# Designing a minibinder for the ribonuclease P protein

The target is the ribonuclease P protein component from Gammaproteobacteria.

Target sequence: MLKQQRSAQQAQATLDTGFQRRHRLLNSADFKPVFETHPWKSSDRYLTVLAICNHKPAARLGMVFMKKRVKLAVQRNRLKRLTRHSFRFHKQQLAGLDLVVLARSGAAEASNPVLSRSLQKHWQRILKSKSLQSQSLK

Starting binder: DERSEFKEAFDRLREEVRSIAERNEEEANALLNLIDELEAAFDSDDDDETDELFEKLYFKYSKYYSDAFREFLRVFFDFDD

A model of the two together, with the target as the first chain:
Amino acid sequence: MLKQQRSAQQAQATLDTGFQRRHRLLNSADFKPVFETHPWKSSDRYLTVLAICNHKPAARLGMVFMKKRVKLAVQRNRLKRLTRHSFRFHKQQLAGLDLVVLARSGAAEASNPVLSRSLQKHWQRILKSKSLQSQSLK
Amino acid sequence: DERSEFKEAFDRLREEVRSIAERNEEEANALLNLIDELEAAFDSDDDDETDELFEKLYFKYSKYYSDAFREFLRVFFDFDD
Repeated sequence: MLKQQRSAQQAQATLDTGFQRRHRLLNSADFKPVFETHPWKSSDRYLTVLAICNHKPAARLGMVFMKKRVKLAVQRNRLKRLTRHSFRFHKQQLAGLDLVVLARSGAAEASNPVLSRSLQKHWQRILKSKSLQSQSLK
Repeated sequence: DERSEFKEAFDRLREEVRSIAERNEEEANALLNLIDELEAAFDSDDDDETDELFEKLYFKYSKYYSDAFREFLRVFFDFDD
């Protein structure tokens, strides 16, 4: 029992450290370049993702959820968990990007599978747009 | 009641912007116009325009340290920070 609890807690801590402070946008200085100069944007009825190169080895994620659009705190916390989960599975591919996720009016009523698919599509659209821009510059 | 809270937040930010006018009237007037546009878009539930105007406000206002700006953002947004 203790051994199993330690293993589960270590596994949970490992998952939580996969979203460490180096993977978070934490202050206004971090968010400002994304809002000002984002060359890449992907949007659907549920979510918008803004992205910019950060010139760092790791991807960083910020989440900004308007309370008028997602009125219940439990729903905003659900969106945060889904977004962190999706980001962690894609963070190696997203390396070098600062990303901000915004909720749109459709997000609160969308199911978890719908939101997860929306996030996956947004990551791929951002990566495709970055790849095309790199090819064009060469 | 919720609408009253948002309106009060816009008005409190306007009051801080007016104090900036003593140092830079042109910038203060630009910020006041932006706040007016943002409140109108926010009240109309235009997601695209509201997001664009919040982004612009955040960029222009972030260089000022203020409790009013932090309180303003907290009224409208849940930041994961």

Nothing here is measured in a lab: every structure is computed, and every outcome reflects how a prediction model rates the interface.

## The aromatic side chains and their neighbours

Round 1. Binder Phe42 lies against target Met66 and Lys68, Tyr58 against target Ser28, Phe31, Lys32 and Phe35, and Asp81 grazes target Leu26. What does F42V+Y58F+D81Q do?

Result: The variant comes out behind in the prediction, so the starting design remains the incumbent, the best so far. Phe58 keeps the tyrosine's partners and Gln81 hydrogen-bonds through its backbone to target Arg24, but binder Val42 and Phe54 both lose target Met66. Thinner packing around that methionine may contribute.

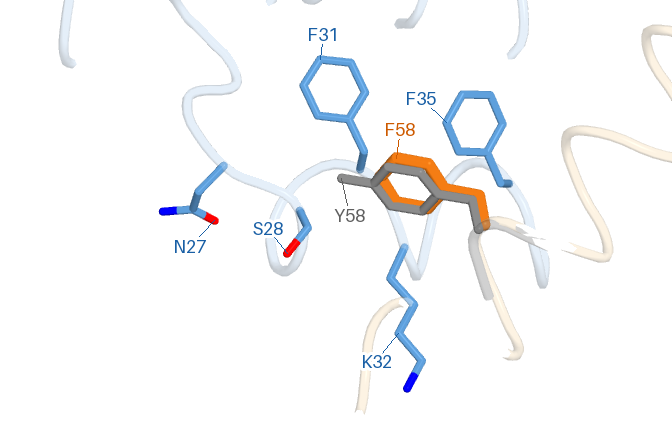
Y58F beside target Ser28, Phe31, Lys32 and Phe35, with the old side chain gray, the new one orange and target residues blue. In every panel, a dashed line is a polar contact in that particular model; a bond that most other predictions lack is treated as absent in the text.

Round 2. Binder Phe76 pairs backbones with target Lys67, while Phe79 rests on target Phe31 and Val64. How does F76I+F79I fare?

Result: The modelled interaction gets weaker. Ile76 adds target Met66, but Ile79 loses target Phe31, and binder Asp78 and Asp80 lose their backbone bonds to target Phe65 and Met63. This combination probably loosens the pairing between the two proteins' strands.

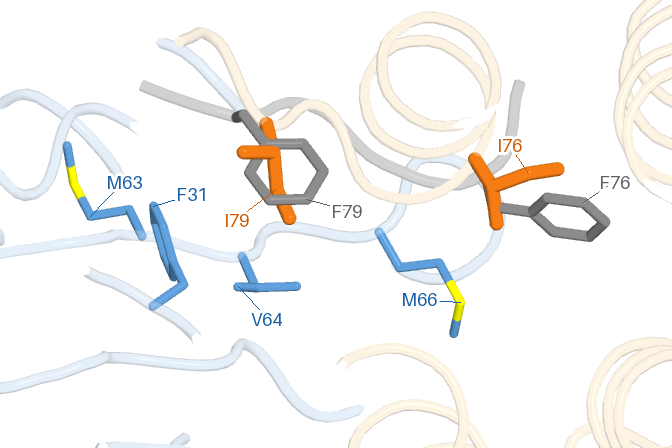
F79I and F76I with target Phe31, Met63, Val64 and Met66.

Round 3. Binder Glu2 only brushes target Lys71, and Ser62 target Ser28 and Lys32, whereas Tyr58 lies along the target helix bearing Phe31 and Phe35. What follows from E2K+Y58D+S62A?

Result: This is a poorer predicted binder. Asp58 finds no lasting partner, and the other two positions stay peripheral. A short, charged side chain is probably ill suited to covering the target's phenylalanines.

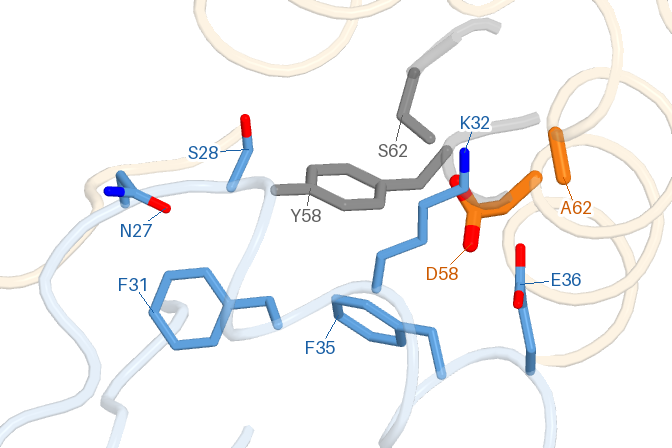
Y58D and S62A near target Ser28, Phe31, Lys32 and Phe35.

Round 4. Binder Asp78 pairs backbones with target Phe65 and forms salt bridges with target Arg76 and Lys80. What if it changes along with helix-packing Tyr58 and backbone-bonded Phe76, in Y58V+F76Y+D78Y?

Result: Binding becomes far less likely, by the model. The binder cannot be placed reliably, so there are no new contacts to interpret. Losing both a broad ring and a paired charge is a plausible cause.

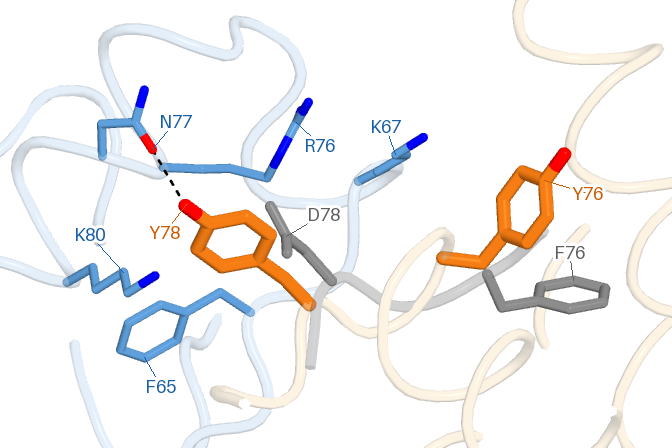
D78Y and F76Y with target Phe65, Lys67, Arg76 and Lys80.

Round 5. Binder Phe54 touches target Met66, and Phe77 covers target Val64 and Met66. What happens when both become aliphatic in F54I+F77L?

Result: The pair is predicted to impair binding greatly. Leu77 keeps both partners, but Ile54 hardly reaches the methionine, and binder Phe6 leaves target Lys68. The smaller side chains may fill this hydrophobic patch less completely.

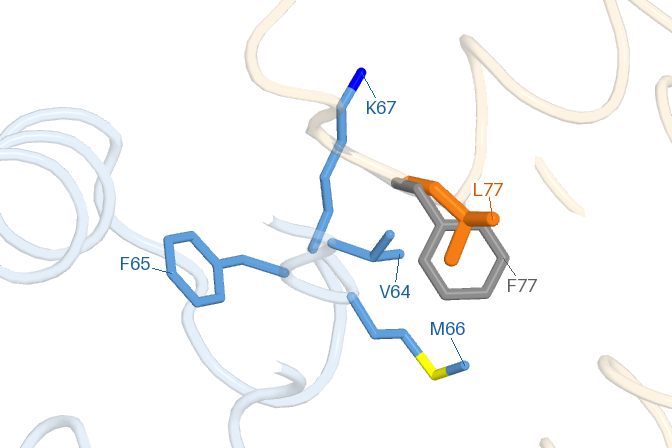
F77L against target Val64, Phe65, Met66 and Lys67.

Round 6. Binder Tyr58 sits on the target helix, Phe76 bonds to the backbone of target Lys67, and Asp81 skims target Leu26. Where does Y58F+F76Q+D81Q land?

Result: It falls behind the incumbent in the prediction. Gln76 keeps the backbone bond and Gln81 reaches target Arg24, but Phe58 loses target Ser28, and binder Asp45 its bridge to target Lys68. Y58F also features in round 1, so the hydroxyl may matter, though neither round isolates it.

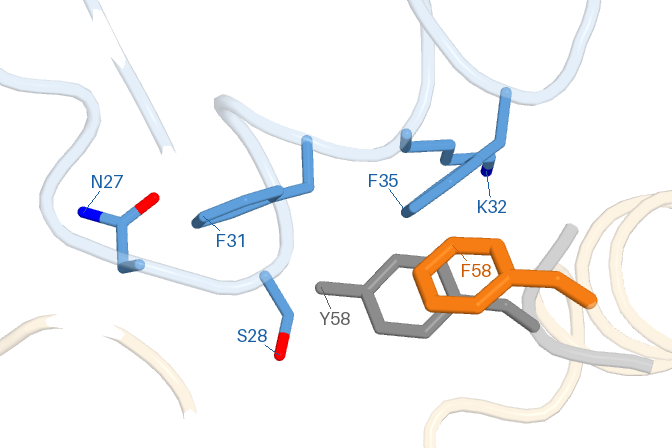
Y58F among target Ser28, Phe31, Lys32 and Phe35.

## The charged face of the third helix

Round 7. Binder Phe6 leans on target Lys68, Glu55 touches target Phe35 and hydrogen-bonds to target His38, and Asp81 lies at the edge near target Leu26. What does F6R+E55K+D81Q bring?

Result: It comes out ahead in the prediction, and all three mutations enter the incumbent. Arg6 has no stable contact, Gln81 bonds to target Arg24, and Lys55 keeps the glutamate's partners despite nearing the like charge of target Lys41. Binder Glu52 now bridges to that lysine, while Phe54 moves from target Met66 to Phe35 and Val64. These indirect gains may explain the improvement.

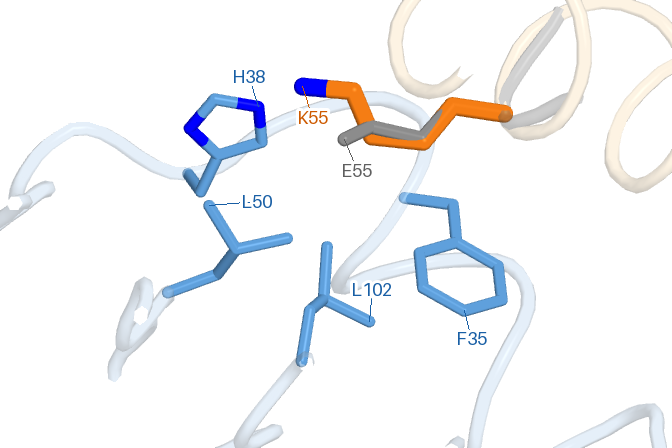
E55K with target Phe35, His38, Leu50 and Leu102.

Round 8. Binder Lys55 now contacts target Phe35 and His38, and Phe59 lies over target Lys32 and Glu36. How does K55N+F59H compare?

Result: The model makes it less likely to bind. His59 hydrogen-bonds to target Glu36 but leaves Lys32, Asn55 loses target His38, and binder Glu52 parts from target Lys41. Asparagine may be too short to reach the histidine.

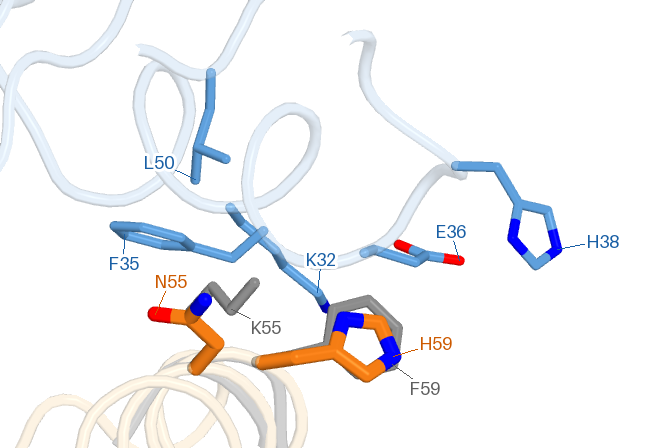
K55N and F59H facing target Lys32, Phe35, Glu36 and His38.

Round 9. Binder Asp47 forms a salt bridge with target Arg69 and hydrogen bonds with target Ser105. With Lys55 on target Phe35 and His38, and Phe59 on target Lys32 and Glu36, what comes of D47V+K55E+F59W?

Result: The modelled interaction gets much weaker. Val47 still touches both partners but loses the bridge and the serine bonds. Glu55 takes over target Lys41 from binder Glu52, and Trp59 holds only target Glu36. Dismantling the aspartate's polar network is probably part of the cost.

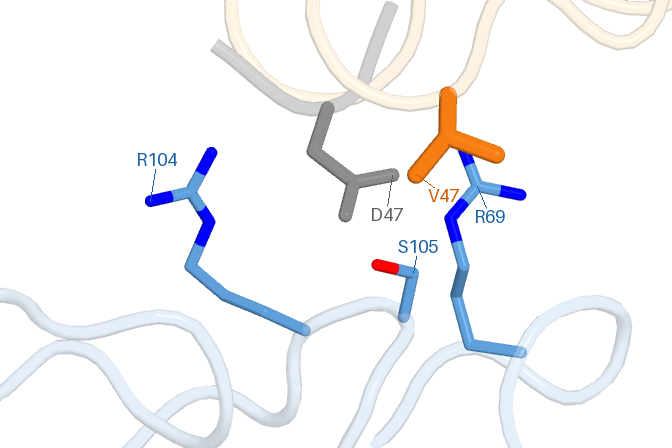
D47V beside target Arg69, Arg104 and Ser105.

## The paired strand and its surroundings

Round 10. Binder Phe77 and Phe79 cover target Val64, Met66 and Phe31, while Asp80 pairs backbones with target Met63 and bridges to target Arg24 and Arg84. What is the effect of F77D+F79I+D80Y?

Result: This is a much poorer predicted binder. Tyr80 turns to target Leu26, Asn27, Ser28 and Phe31, and the backbone bonds to target Met63 and Phe65 vanish. Putting charge on a hydrophobic patch while removing it beside the arginines probably displaces the strand.

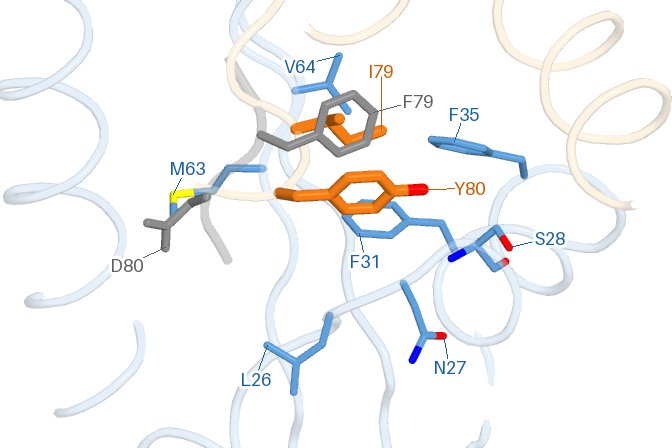
D80Y and F79I near target Leu26, Asn27, Phe31 and Val64, with the old binder laid onto the new pose.

Round 11. Binder Asp45, in a loop, pairs its charge with target Lys68, and Phe79 meets target Phe31 and Val64. What about D45K+F79L?

Result: The prediction puts it far behind. Lys45 makes no sustained contact, and Leu79 keeps only the valine. Like-charge repulsion in the loop and reduced packing on the strand could both contribute.

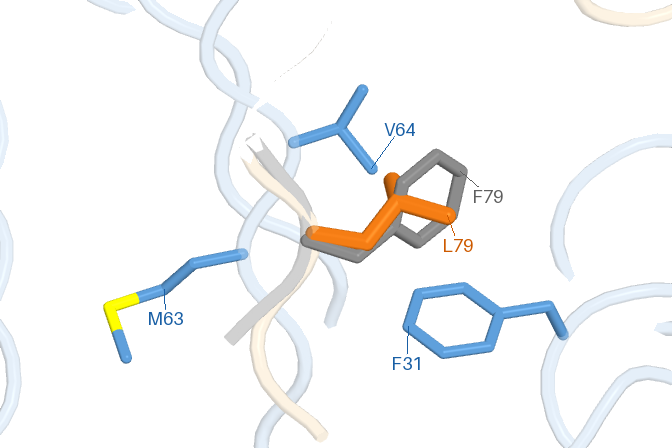
F79L with target Phe31, Met63 and Val64.

Round 12. Binder Tyr58 covers the target helix, Phe77 sits on target Val64 and Met66, and Asp80 holds target Arg24, Arg84 and Met63. How does Y58L+F77T+D80M turn out?

Result: Predicted binding drops sharply. Thr77 keeps its neighbours, but Leu58 retains only target Phe35, and Met80 touches just target Asn27. The binder seems to lose its grip on helix and strand together.

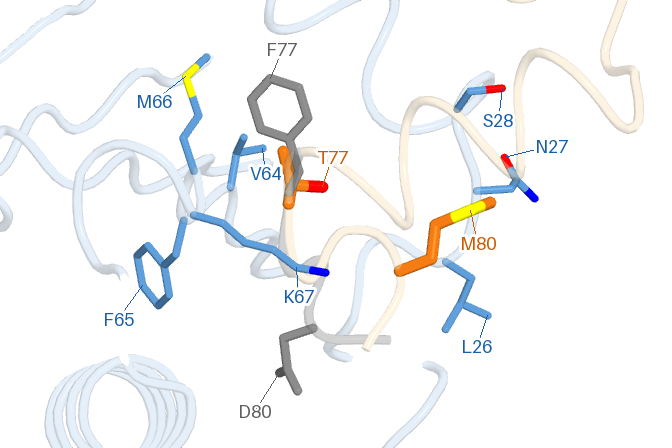
D80M and F77T near target Asn27, Val64 and Met66, with the old binder superimposed on the new pose.

Round 13. Binder Phe59 contacts target Lys32 and Glu36, and Phe77 target Val64 and Met66. What does F59L+F77P change?

Result: By the model, it is far less likely to bind. Leu59 adds target Phe35, but Pro77 loses target Met66, and binder Asp80 its bridge to target Arg24. Proline is the likelier culprit, since it offers little surface and constrains a strand's backbone.

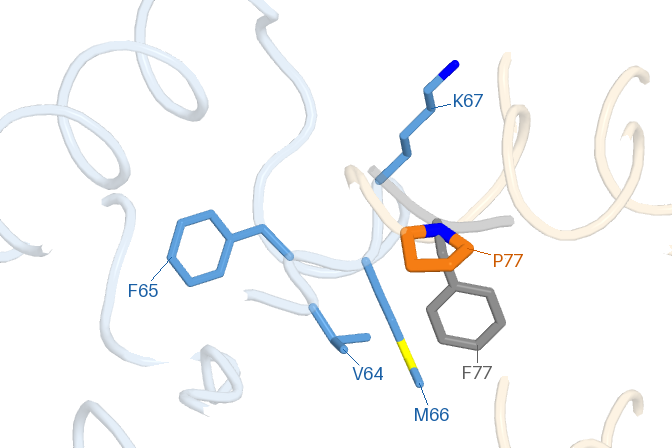
F77P alongside target Val64, Phe65, Met66 and Lys67.

Round 14. Binder Asp47 bridges to target Arg69, Asp78 to target Arg76 and Lys80, and Lys55 bonds to target His38. What happens when D47N+K55Q+D78Y neutralizes all three?

Result: The change is predicted to impair binding. Asn47 still hydrogen-bonds to target Arg69 and Ser105, Tyr78 keeps the strand pairing, and Gln55 makes only glancing contact. The salt bridges from positions 47 and 78 are gone, suggesting that neutral contacts replace them poorly.

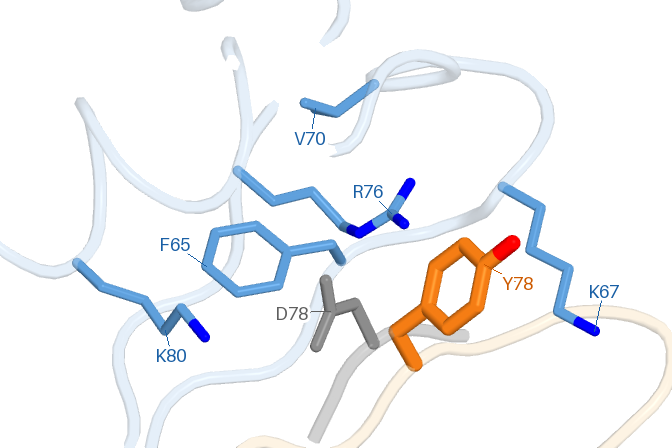
D78Y among target Phe65, Lys67, Arg76 and Lys80.

## The hydrophobic patch and its rim

Round 15. Binder Phe59 rests on the charged target residues Lys32 and Glu36, and Val75 just reaches target Lys67. How does F59V+V75E do?

Result: The modelled interaction gets stronger, and both mutations join the incumbent. Val59 keeps both partners and adds target Phe35. Glu75 still makes little contact, but binder Arg74 no longer holds its charge close to target Lys67. Snugger packing, eased repulsion or both may be responsible.

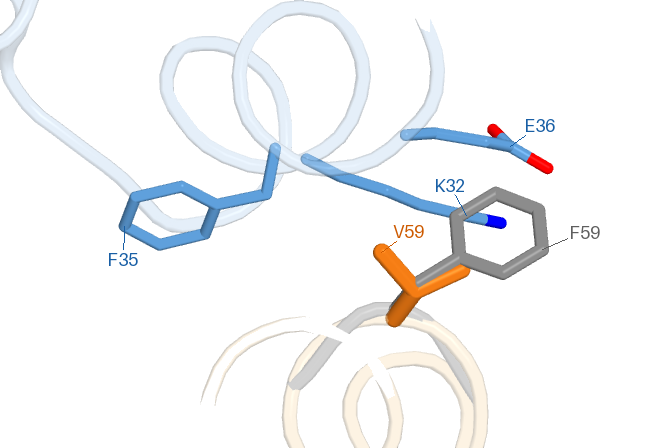
F59V against target Lys32, Phe35 and Glu36.

Round 16. Binder Glu25 has no regular target partner, Phe42 touches target Met66 and bonds through its backbone to target Lys68, and Phe79 lies on target Phe31 and Val64. What does E25P+F42V+F79I yield?

Result: Predicted binding is about level, and the incumbent stays. Pro25 remains off the interface, while Val42 and Ile79 preserve those contacts. Rings therefore appear dispensable at these two positions in this background, a caution against blaming either mutation alone for rounds 1 and 2.

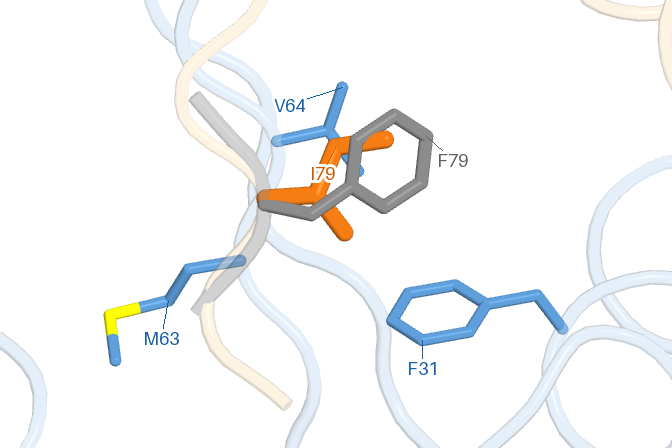
F79I next to target Phe31, Met63 and Val64.

Round 17. Binder Tyr58 spans target Ser28, Phe31 and Phe35, Glu75 grazes target Lys67, and Phe77 covers target Val64 and Met66. Where does Y58R+E75W+F77T lead?

Result: It comes out far behind in the prediction, with no dependable bound arrangement. Contacts cannot explain this, though losing both rings fits the earlier setbacks at positions 58 and 77.

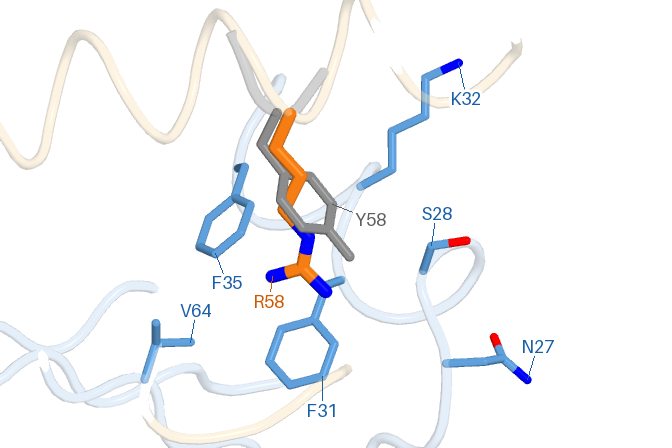
Y58R near target Ser28, Phe31 and Phe35, with the variant laid onto the earlier design's pose.

Round 18. Binder Val59 meets target Lys32, Phe35 and Glu36, and Phe77 target Val64 and Met66. What does V59L+F77H do?

Result: It is a much poorer predicted binder. Both new residues keep their partners, although binder Glu52 loses its bridge to target Lys41. The contacts hardly account for so large a drop, but histidine may be too polar for this patch.

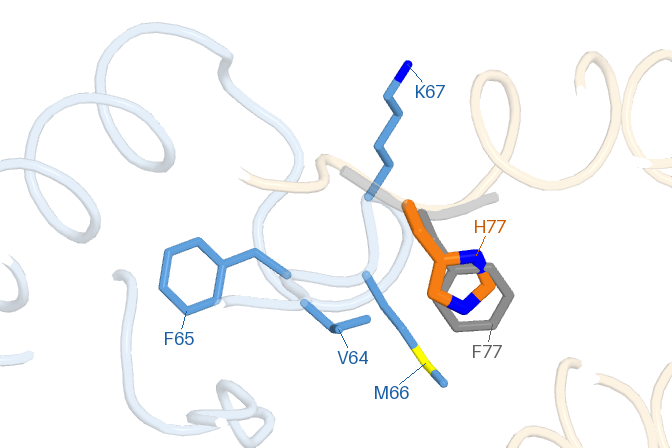
F77H with target Val64, Phe65, Met66 and Lys67.

## What the target wants from a binder

The best design overall is the incumbent from round 15. It carries F6R+E55K+F59V+V75E+D81Q and is a better predicted binder than the start, with a confidently modelled interface.

Final binder: DERSERKEAFDRLREEVRSIAERNEEEANALLNLIDELEAAFDSDDDDETDELFKKLYVKYSKYYSDAFREFLREFFDFDQ

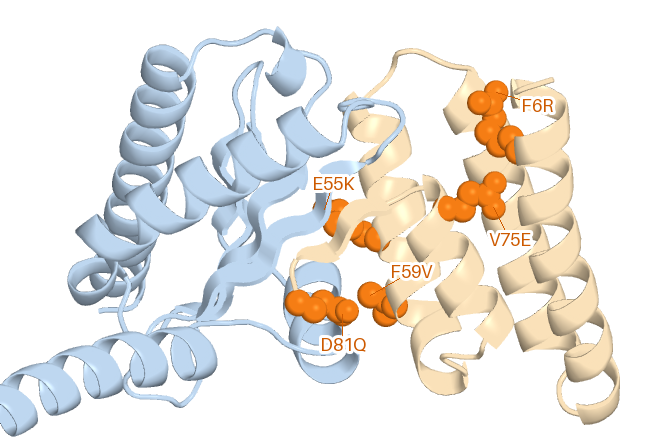
The whole final complex, with the target pale blue, the binder pale orange and side chains that differ from the start as orange spheres.

The predictions favor a binder whose backbone at positions 76, 78 and 80 pairs with target Lys67, Phe65 and Met63, with hydrophobic side chains alongside. Binder Phe77 covers target Val64 and Met66, Tyr58 covers target Phe31 and Phe35, and Phe54 and Phe79 link the two patches. Every variant replacing Tyr58 falls behind, and every one replacing Phe77 falls far behind, though always with other mutations present.

Around this core, the predictions favor acids facing the target's bases: binder Asp47 and Asp51 at target Arg69, Asp48 at target Arg104, Glu52 at target Lys41, Asp78 at target Arg76 and Lys80, and Asp80 at target Arg24 and Arg84. Binder position 55 appears to suit a long side chain such as lysine, and 59 a compact valine, while 42 and 79 can accept valine and isoleucine in at least one setting.

By the model, the changes to avoid are shrinking the rings at binder positions 58 and 77 or swapping them for more polar groups, neutralizing or reversing the paired acids, and disturbing the strand's backbone bonds.